The binder covered a mixed patch of bacterial 6-carboxy-5,6,7,8-tetrahydropterin synthase, where strands bearing small residues lay beside loops and short helical stretches rich in charged side chains.

Target sequence: MGRLGGGGVTRVIELTRCYRFPAAHVLCHDSFDDDENLRVFGKCANPGGHGHNYGIEVTVTGPVDAESGEVMSRERLDAIVGERILRRFSHRLLNDDALFEERVPTAENIARAIYHEIEAPVDAAGTARLCRVCVLETRKNRFEYADVDASRGLNPAVSSPGAR

Starting minibinder, 86 residues: SYEEPKEIAPLTTEVKEDKYLVILVYETPSGKLRAMAYLSYLDEDGEEDVGDMIVYNYEKGIGEIDAPLDDEDGDKTYSGVLTVPN

Folding the sequences together gives this model.
């Protein structure tokens, strides 16, 4: 039972790793006046920037490796996220980052940017594929970004059902 | 490829037991200077947690940063004096 063939495995399992980074952002649209920006973005339109202790959840999926028993090395996933995201975003105004040159750093756009930044390194690390990235801006706000094909058969807005 | 941000003149001052004011200045890739001021704690897992934070444009030379930050006892202004060489 515990030594099923790894290369032809019929099991597909998700691995989710959680991270945090502190960062600031200013949310505004050039086409909005100050009243519209405050109405749409609230505190996040303050000119000096507004900080959050962002949470992110990174989920990968794929066949279980026969030797390790894992979808992907947790240490390897942590290294990818740490190098590509945490070092880049921590203690910075996100608006200054090239990833947000064309899109303001809303939580949704942060999730999108993270997804696209780590997808290739995850693919290069082995057989696992990136499923989704969730950004938690506050305990009330959770934003998820996923490739629709990669999330097929999963519940993209919430945690997977109990039949995982 | 990504270039790591350069930090120039960090200042860390304990303002209460296990609570720190951090003021750092860094240079953006476009050559602008930013000063970021925030309160820093350790959470129950021993990882950094931050409270309120604010960002300013900063110019080279000597300057005082006054940061009105929300604290558990209400808003307080925290100050630091930094020098960024020309």
């Amino acid at each position: 039972m515990g030594r099923l063939g790894g290369g032809g495995v019929t099991r597909v399992i998700e691995l989710t790793r959680c991270y945090r980074f502190p960062a600031a952002h200013v949310l505004c649209h050039d086409s909005f006046d100050d009243d519209e920006n405050l109405r749409v973005f609230g505190k996040c339109a303050n000119p000096g920037g507004h900080g959050h202790n962002y949470g992110i959840e990174v989920t990968v999926t794929g066949p279980v490796d026969a030797e390790s028993g894992e979808v992907m090395s947790r240490e390897r996933l942590d290294a990818i996220v740490g190098e590509r995201i945490l070092r880049r975003f921590s203690h910075r105004l996100l608006n200054d980052d090239a990833l947000f040159e064309e899109r303001v750093p809303t939580a949704e756009n942060i999730a999108r940017a993270i997804y696209h930044e780590i997808e290739a390194p995850v693919d290069a690390a082995g057989t696992a594929r990136l499923c989704r990235v969730c950004v938690l801006e506050t305990r009330k706000n959770r934003f998820e970004y996923a490739d629709v094909d990669a999330s097929r058969g999963l519940n993209p807005a919430v945690s997977s059902p109990g039949a995982r | 490829s990504y270039e790591e941000p350069k930090e120039i003149a960090p200042l860390t001052t304990e303002v209460k037991e296990d609570k720190y004011l951090v003021i750092l200045v860094y240079e953006t890739p476009s050559g602008k200077l930013r000063a970021m001021a925030y309160l820093s704690y350790l959470d129950e897992d021993g990882e950094e947690d931050v409270g309120d934070m604010i960002v300013y444009n900063y110019e080279k030379g000597i300057g005082e940063i006054d940061a009105p930050l929300d604290d558990e006892d209400g808003d307080k202004t925290y100050s630091g004096v930094l020098t960024v060489p020309n």

All structures and outcomes described here were computed, so they are plausible predictions that no measurement has confirmed.

At the start, the binder's Tyr26, Met36 and Tyr38 rested on the target's His91–Arg92–Leu93 loop, while its Val50 and Met53 covered the target's Pro22, Ala23 and Ala24. Salt bridges joined binder Glu4, Glu7, Arg34 and Asp43 to target Arg87, Arg92, Asp96 and Arg20, respectively. Every swap was in the binder, and each mutant was compared with the reference, the best design up to that point.

Tyr26Gln + Thr28Arg + Met53Tyr was predicted to bind far worse than the starting design. Tyr26 had lain against target Arg92 and hydrogen-bonded to the Leu93 backbone, Thr28 had touched target Asp96, and Met53 had fitted against target Ala23, Ala24 and Gly51. The mutant could not be placed reliably, so the loss of one ring and crowding by another remained only possible causes.

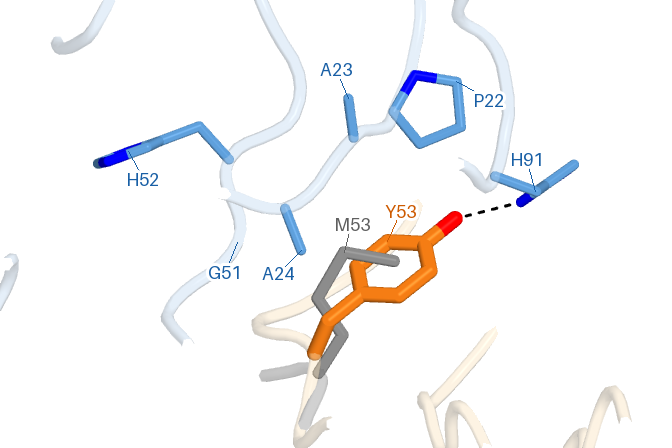
Met53Tyr is shown with the old side chain in gray, the new one in orange, and target residues including Ala23, Ala24 and Gly51 in blue. In every panel, a dashed line is a polar contact in that particular model; the description keeps to bonds found in a majority of the models.

With Leu24Tyr + Tyr26Phe + Met36Phe, the modelled interaction became much weaker. All three strand positions had faced the target loop around His91 and Arg92, though Leu24 only grazed it. No dependable binding arrangement emerged. The added rings may have overfilled this space, and phenylalanine lacked the hydroxyl with which Tyr26 had reached the target backbone.

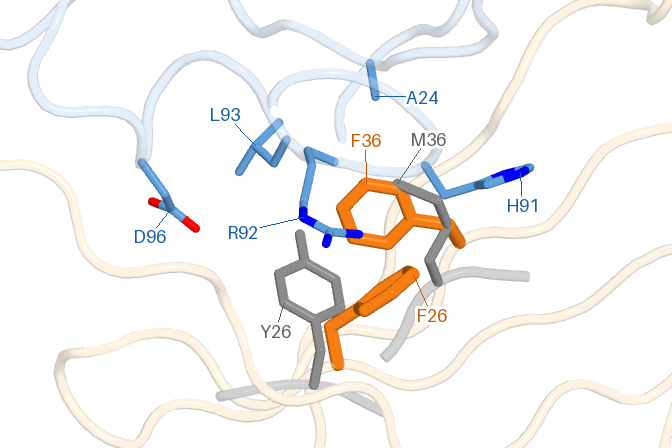
Met36Phe and Tyr26Phe appear beside target His91, Arg92 and Leu93.

Leu24Gln + Asp66Asn outperformed the starting design in silico and became the reference. Where leucine had only brushed the loop, Gln24 hydrogen-bonded to the backbone of target His91, although binder Pro5 eased away from target Arg92. Position 66 had no lasting contact before or after. An amide satisfying an exposed backbone group was therefore the likelier explanation, but the swaps were not tested separately.

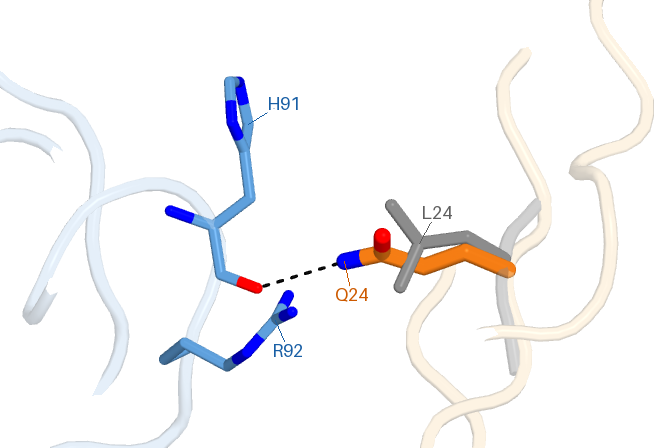
Leu24Gln is drawn with target His91 and Arg92.

Predicted affinity was far lower for Tyr2Gln + Pro5His + Val55Gln. Tyr2 had leaned on target Arg88 and Pro5 had skimmed Arg92, but neither replacement engaged the target. Gln55 kept the backbone pairing with target Gly48 and the contact with Leu93. Elsewhere, binder Gln24 and Met36 lost their hold on the His91 loop, suggesting that the disturbance spread beyond the swapped positions.

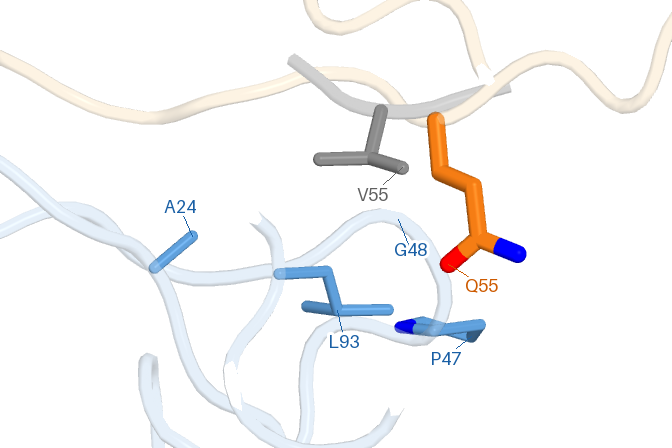
Val55Gln is shown near target Pro47, Gly48 and Leu93.

The mutant Pro5Arg + Tyr38Leu + Asp52Glu + Val55Ala underperformed badly in silico, and its position on the target was uncertain. In the reference, Tyr38 had packed against target His91 and Val55 against Leu93, while Pro5 and Asp52 made only glancing contact. Smaller side chains may have left gaps, and Arg5 may have brought positive charge too near target Arg92.

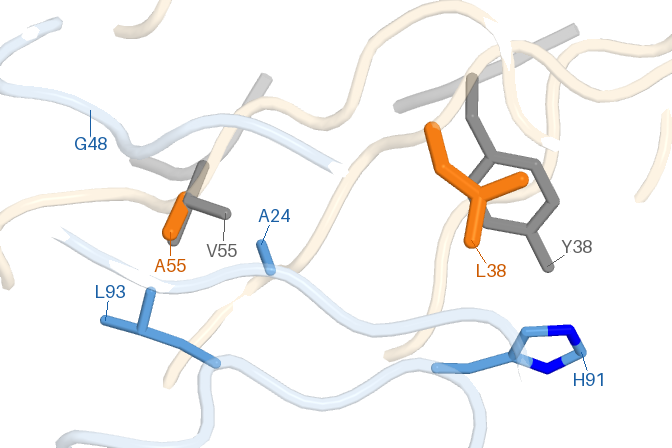
Val55Ala and Tyr38Leu appear with target Gly48, His91 and Leu93.

Glu4Phe + Arg34His + Asp52Glu + Val55Ile made the modelled interaction far weaker. The swaps removed the acid paired with target Arg87 and put a shorter, mostly neutral histidine in place of the arginine paired with target Asp96. Lost charge pairing was a reasonable explanation, though there was no trustworthy complex to check it against.

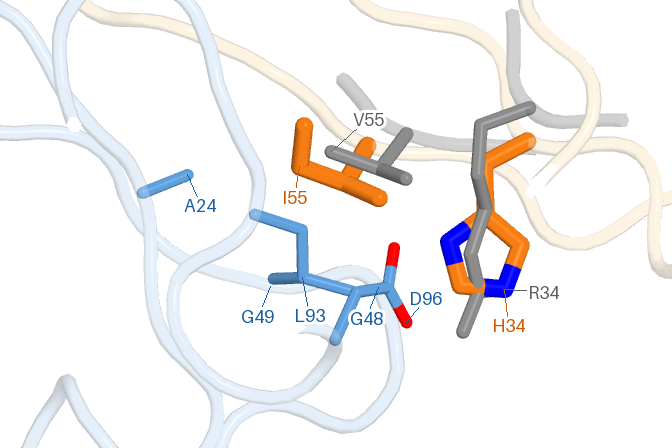
Val55Ile and Arg34His are drawn with target Gly48, Leu93 and Asp96.

For Tyr2Phe + Arg34Lys + Val50Lys, predicted affinity was much lower, and the binder had no convincing placement. The first two swaps preserved a ring for target Arg88 and a positive charge for Asp96. The third was more drastic, putting a long, charged chain where compact Val50 had sat against target Pro22, but its share of the loss was unknown.

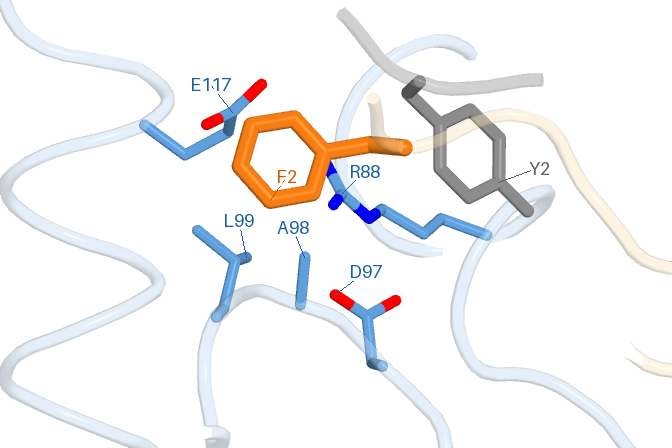
Tyr2Phe, overlaid on the earlier design's pose, is shown near target Arg88 and Asp97.

Tyr2Phe + Gln24Arg + Val50Met was predicted to bind far worse, with no reliable bound structure. Arginine replaced the amide that had bonded to target His91, in a spot close to positively charged Arg92. Methionine kept position 50 hydrophobic, but may have been too long for the space beside target Pro22.

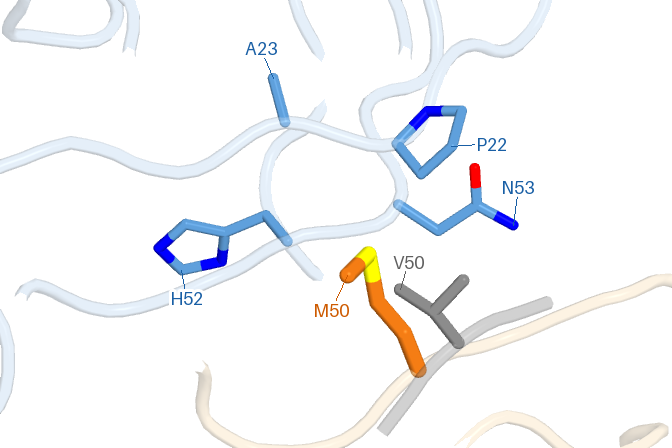
Val50Met appears alongside target Pro22 and Asn53.

Combining Tyr26Leu + Pro29Arg + Val50Thr + Ile54Glu greatly weakened the modelled interaction and left the binding geometry unresolved. Pro29 and Ile54 had only grazed target Asp96 and Gly48. The more substantial contacts had belonged to Tyr26, whose ring and hydroxyl leucine could not reproduce, and to Val50, where threonine added polarity at the contact with target Pro22.

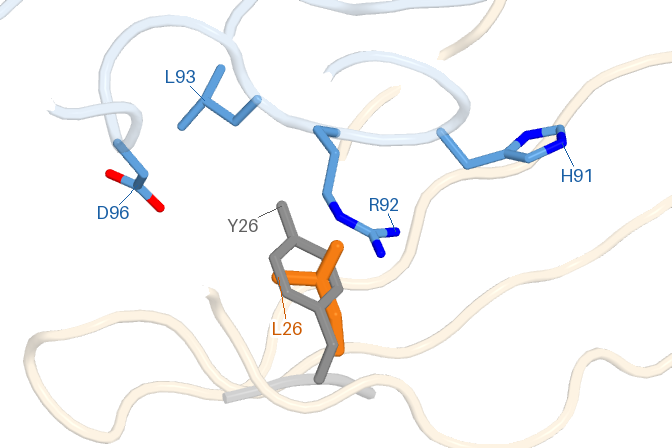
Tyr26Leu is shown with target His91, Arg92, Leu93 and Asp96.

Glu4Ser + Tyr26Leu underperformed the reference by a wide margin in silico. Serine could not replace the salt bridge to target Arg87, nor leucine the hydrogen bond to the target's Leu93 backbone. Although no credible complex was obtained, the result suggested that at least one of the two original side chains mattered greatly.

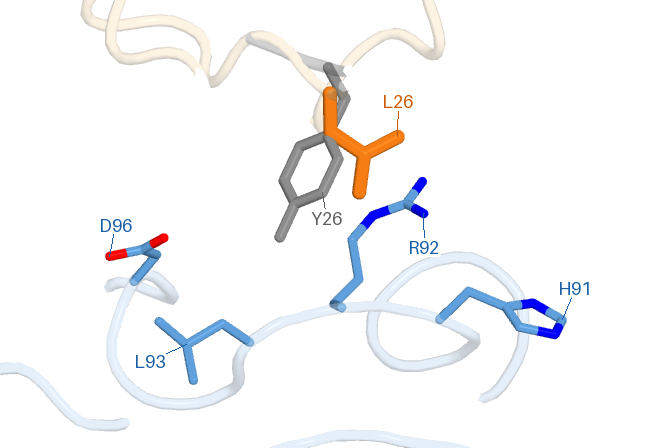
Target His91, Arg92, Leu93 and Asp96 are drawn around Tyr26Leu.

Predicted affinity was higher with Ser30Lys + Asp49Val + Pro68Thr, which became the reference. Ser30, in a loop, had made no steady contact, whereas the longer lysine formed a salt bridge with target Glu101. Val49 gave up the aspartate's salt bridge to target Arg20 and hydrogen bond to Asn53, and binder Met53 lost contact with target His91. Position 68 stayed out of the interface. The new charge pair may have outweighed those losses.

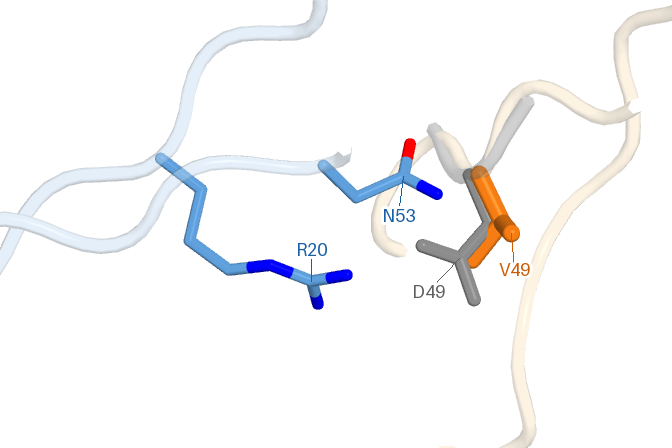
Asp49Val is shown beside target Arg20 and Asn53.

Pro10Val + Val49Asp + Asp52Gly + Tyr56Trp was predicted to bind better and was carried forward as the reference. Restoring Asp49 recovered the salt bridge to target Arg20, now with Lys30 also in place. The other three positions made no lasting target contact, but binder Met53 gained a backbone hydrogen bond to target Gly51. A flexible glycine next to Met53 may have let that loop settle, though no swap was isolated.

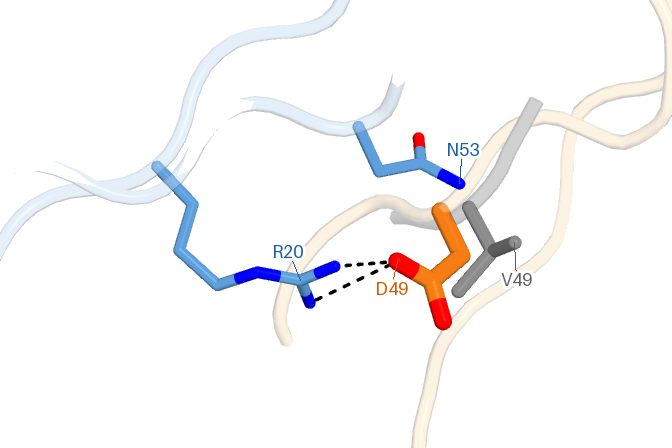
Val49Asp is shown beside target Arg20 and Asn53.

Glu7Asp + Asp43Glu left predicted affinity about the same, and the reference was retained. The shorter Asp7 still paired with target Arg92, while the longer Glu43 lost its bridge to target Arg20. That bridge seemed dispensable here, perhaps because binder Asp49 also engaged the same arginine.

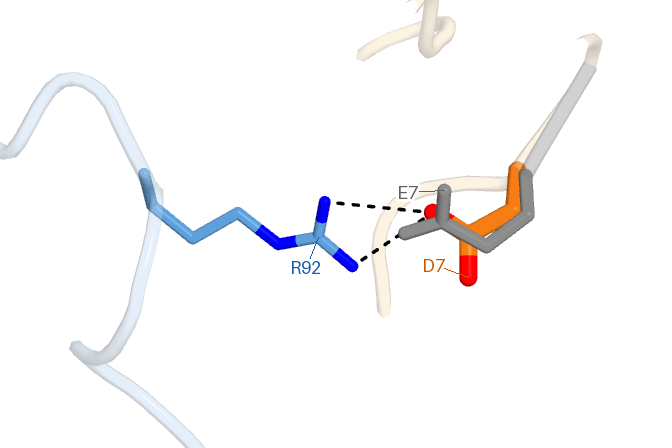
Glu7Asp is drawn with target Arg92.

The modelled interaction was far weaker after Tyr2Arg + Glu4Lys + Gln24Glu + Arg34Leu. Positive side chains replaced the partners of target Arg88 and Arg87, and leucine removed the charge facing Asp96. Charged glutamate also could not donate a hydrogen bond to the target's His91 backbone, as glutamine could. Mismatched charge was a likely cause, although the mutant's placement was too uncertain to show it.

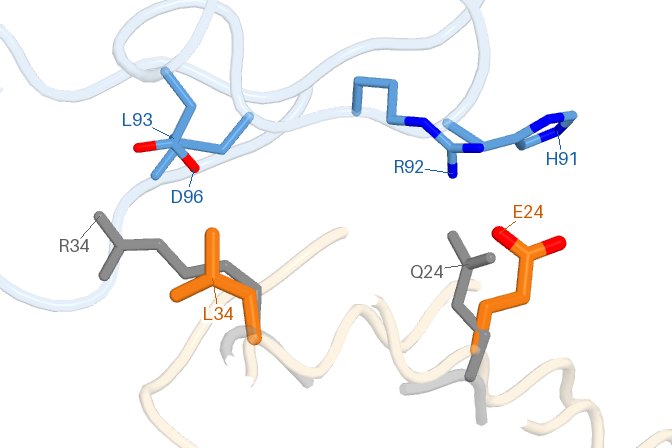
Arg34Leu and Gln24Glu, overlaid on the earlier design's pose, appear with target His91, Arg92 and Asp96.

Glu4Asp + Pro5Lys + Gln24Arg + Thr28Val was predicted to bind worse. Asp4 kept the bridge to target Arg87, Val28 still touched Asp96, and Lys5 added hydrogen bonds to the target backbone at Arg87 and Ser90. However, Arg24 lay against target His91 without hydrogen-bonding to it, and both new positive charges sat near target Arg92. Binder Lys30 also lost its salt bridge and Met53 its backbone bond. Repulsion and these losses probably outweighed the gains.

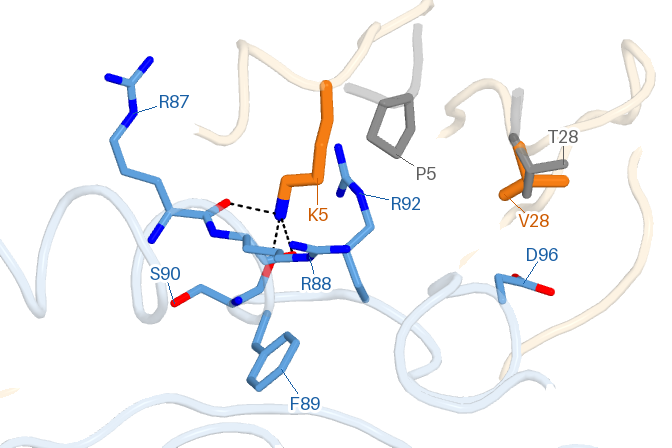
Pro5Lys and Thr28Val are shown with target Arg87, Ser90, Arg92 and Asp96.

In silico, Arg34Trp + Tyr38Phe + Glu48Met underperformed severely and gave no well-defined complex. Hydrophobic side chains replaced the arginine that had bridged to target Asp96 and the glutamate that had hydrogen-bonded to His91. Phe38 retained a ring that could have packed against that histidine, so the lost polar contacts were the more obvious suspects.

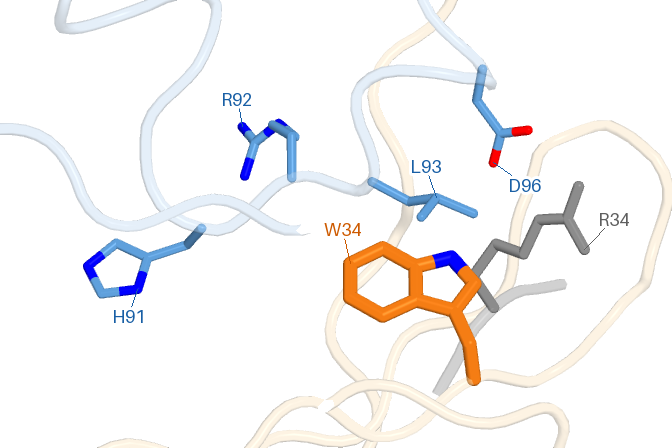
Arg34Trp appears near target Leu93 and Asp96.

Glu7Tyr + Arg34Glu + Glu48Arg + Val50Ala had a far lower predicted affinity. It removed the acidic partners of target Arg92 and His91, put an acid at the position facing Asp96, and shrank the side chain covering Pro22. Any of these could have contributed, and without a dependable pose they could not be told apart.

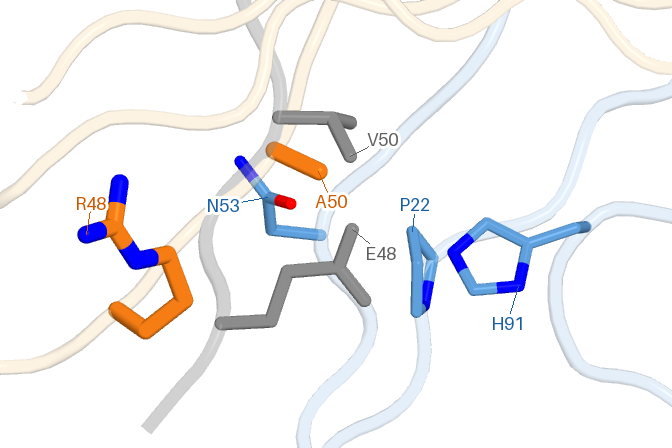
Val50Ala and Glu48Arg, overlaid on the earlier design's pose, are drawn with target Pro22, Asn53 and His91.

With Pro5Arg + Gln24Leu + Tyr26Phe, the modelled interaction became weaker and the binder shifted. Leu24 lost the bond to target His91, while Phe26 left target Arg92 and Leu93 and merely brushed Asp96. Arg5 bonded to the His91 backbone instead, but lay against the like charge of Arg92. Binder Glu4 gained a bridge to that arginine and Arg34 packed against target Asp96, apparently without making up the difference.

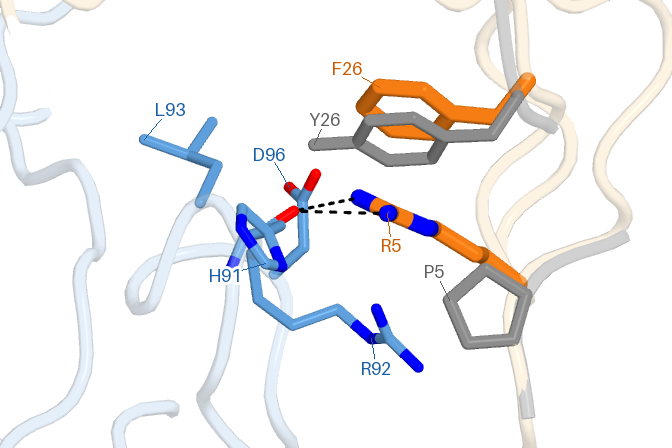
Pro5Arg and Tyr26Phe are shown with target His91, Arg92, Leu93 and Asp96, with the old binder overlaid on the new pose.

The best design overall carried Pro10Val + Leu24Gln + Ser30Lys + Asp52Gly + Tyr56Trp + Asp66Asn + Pro68Thr. It was predicted to bind far better than the start, with a confidently modelled interface.

Final sequence: SYEEPKEIAVLTTEVKEDKYLVIQVYETPKGKLRAMAYLSYLDEDGEEDVGGMIVWNYEKGIGEINATLDDEDGDKTYSGVLTVPN

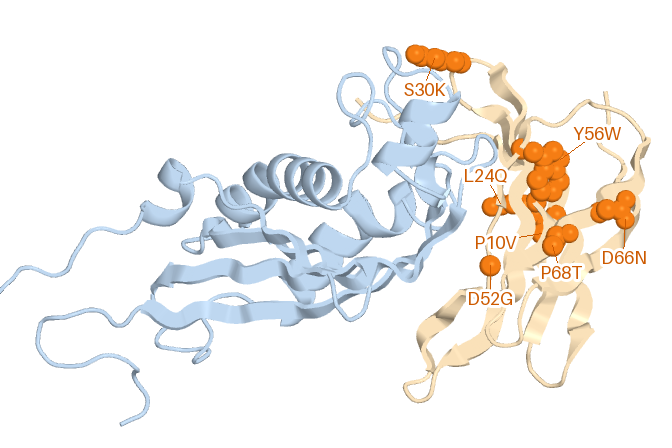
The final complex is shown with the target in pale blue, the binder in pale orange, and side chains that differ from the start as orange spheres.

The predictions favored a binder that met the target's His91–Leu93 loop with both packing and hydrogen bonds: a neutral amide at 24, tyrosine at 26, and Met36, Tyr38, Glu48 and Val55 around them. They also favored complementary charges, with acids at binder positions 4, 7 and 49 facing target Arg87, Arg92 and Arg20, and with Lys30 and Arg34 facing target Glu101 and Asp96. Over the target's Pro22–Ala24 strand, the preferred designs kept compact Val50 and flexible Met53.

Predicted affinity was lower in every mutant that replaced Tyr26, Arg34 or Val50, or put a positive side chain at binder position 5 or 24 near target Arg92. Because the swaps always came in groups, these patterns pointed to changes worth avoiding without establishing the cost of any single one.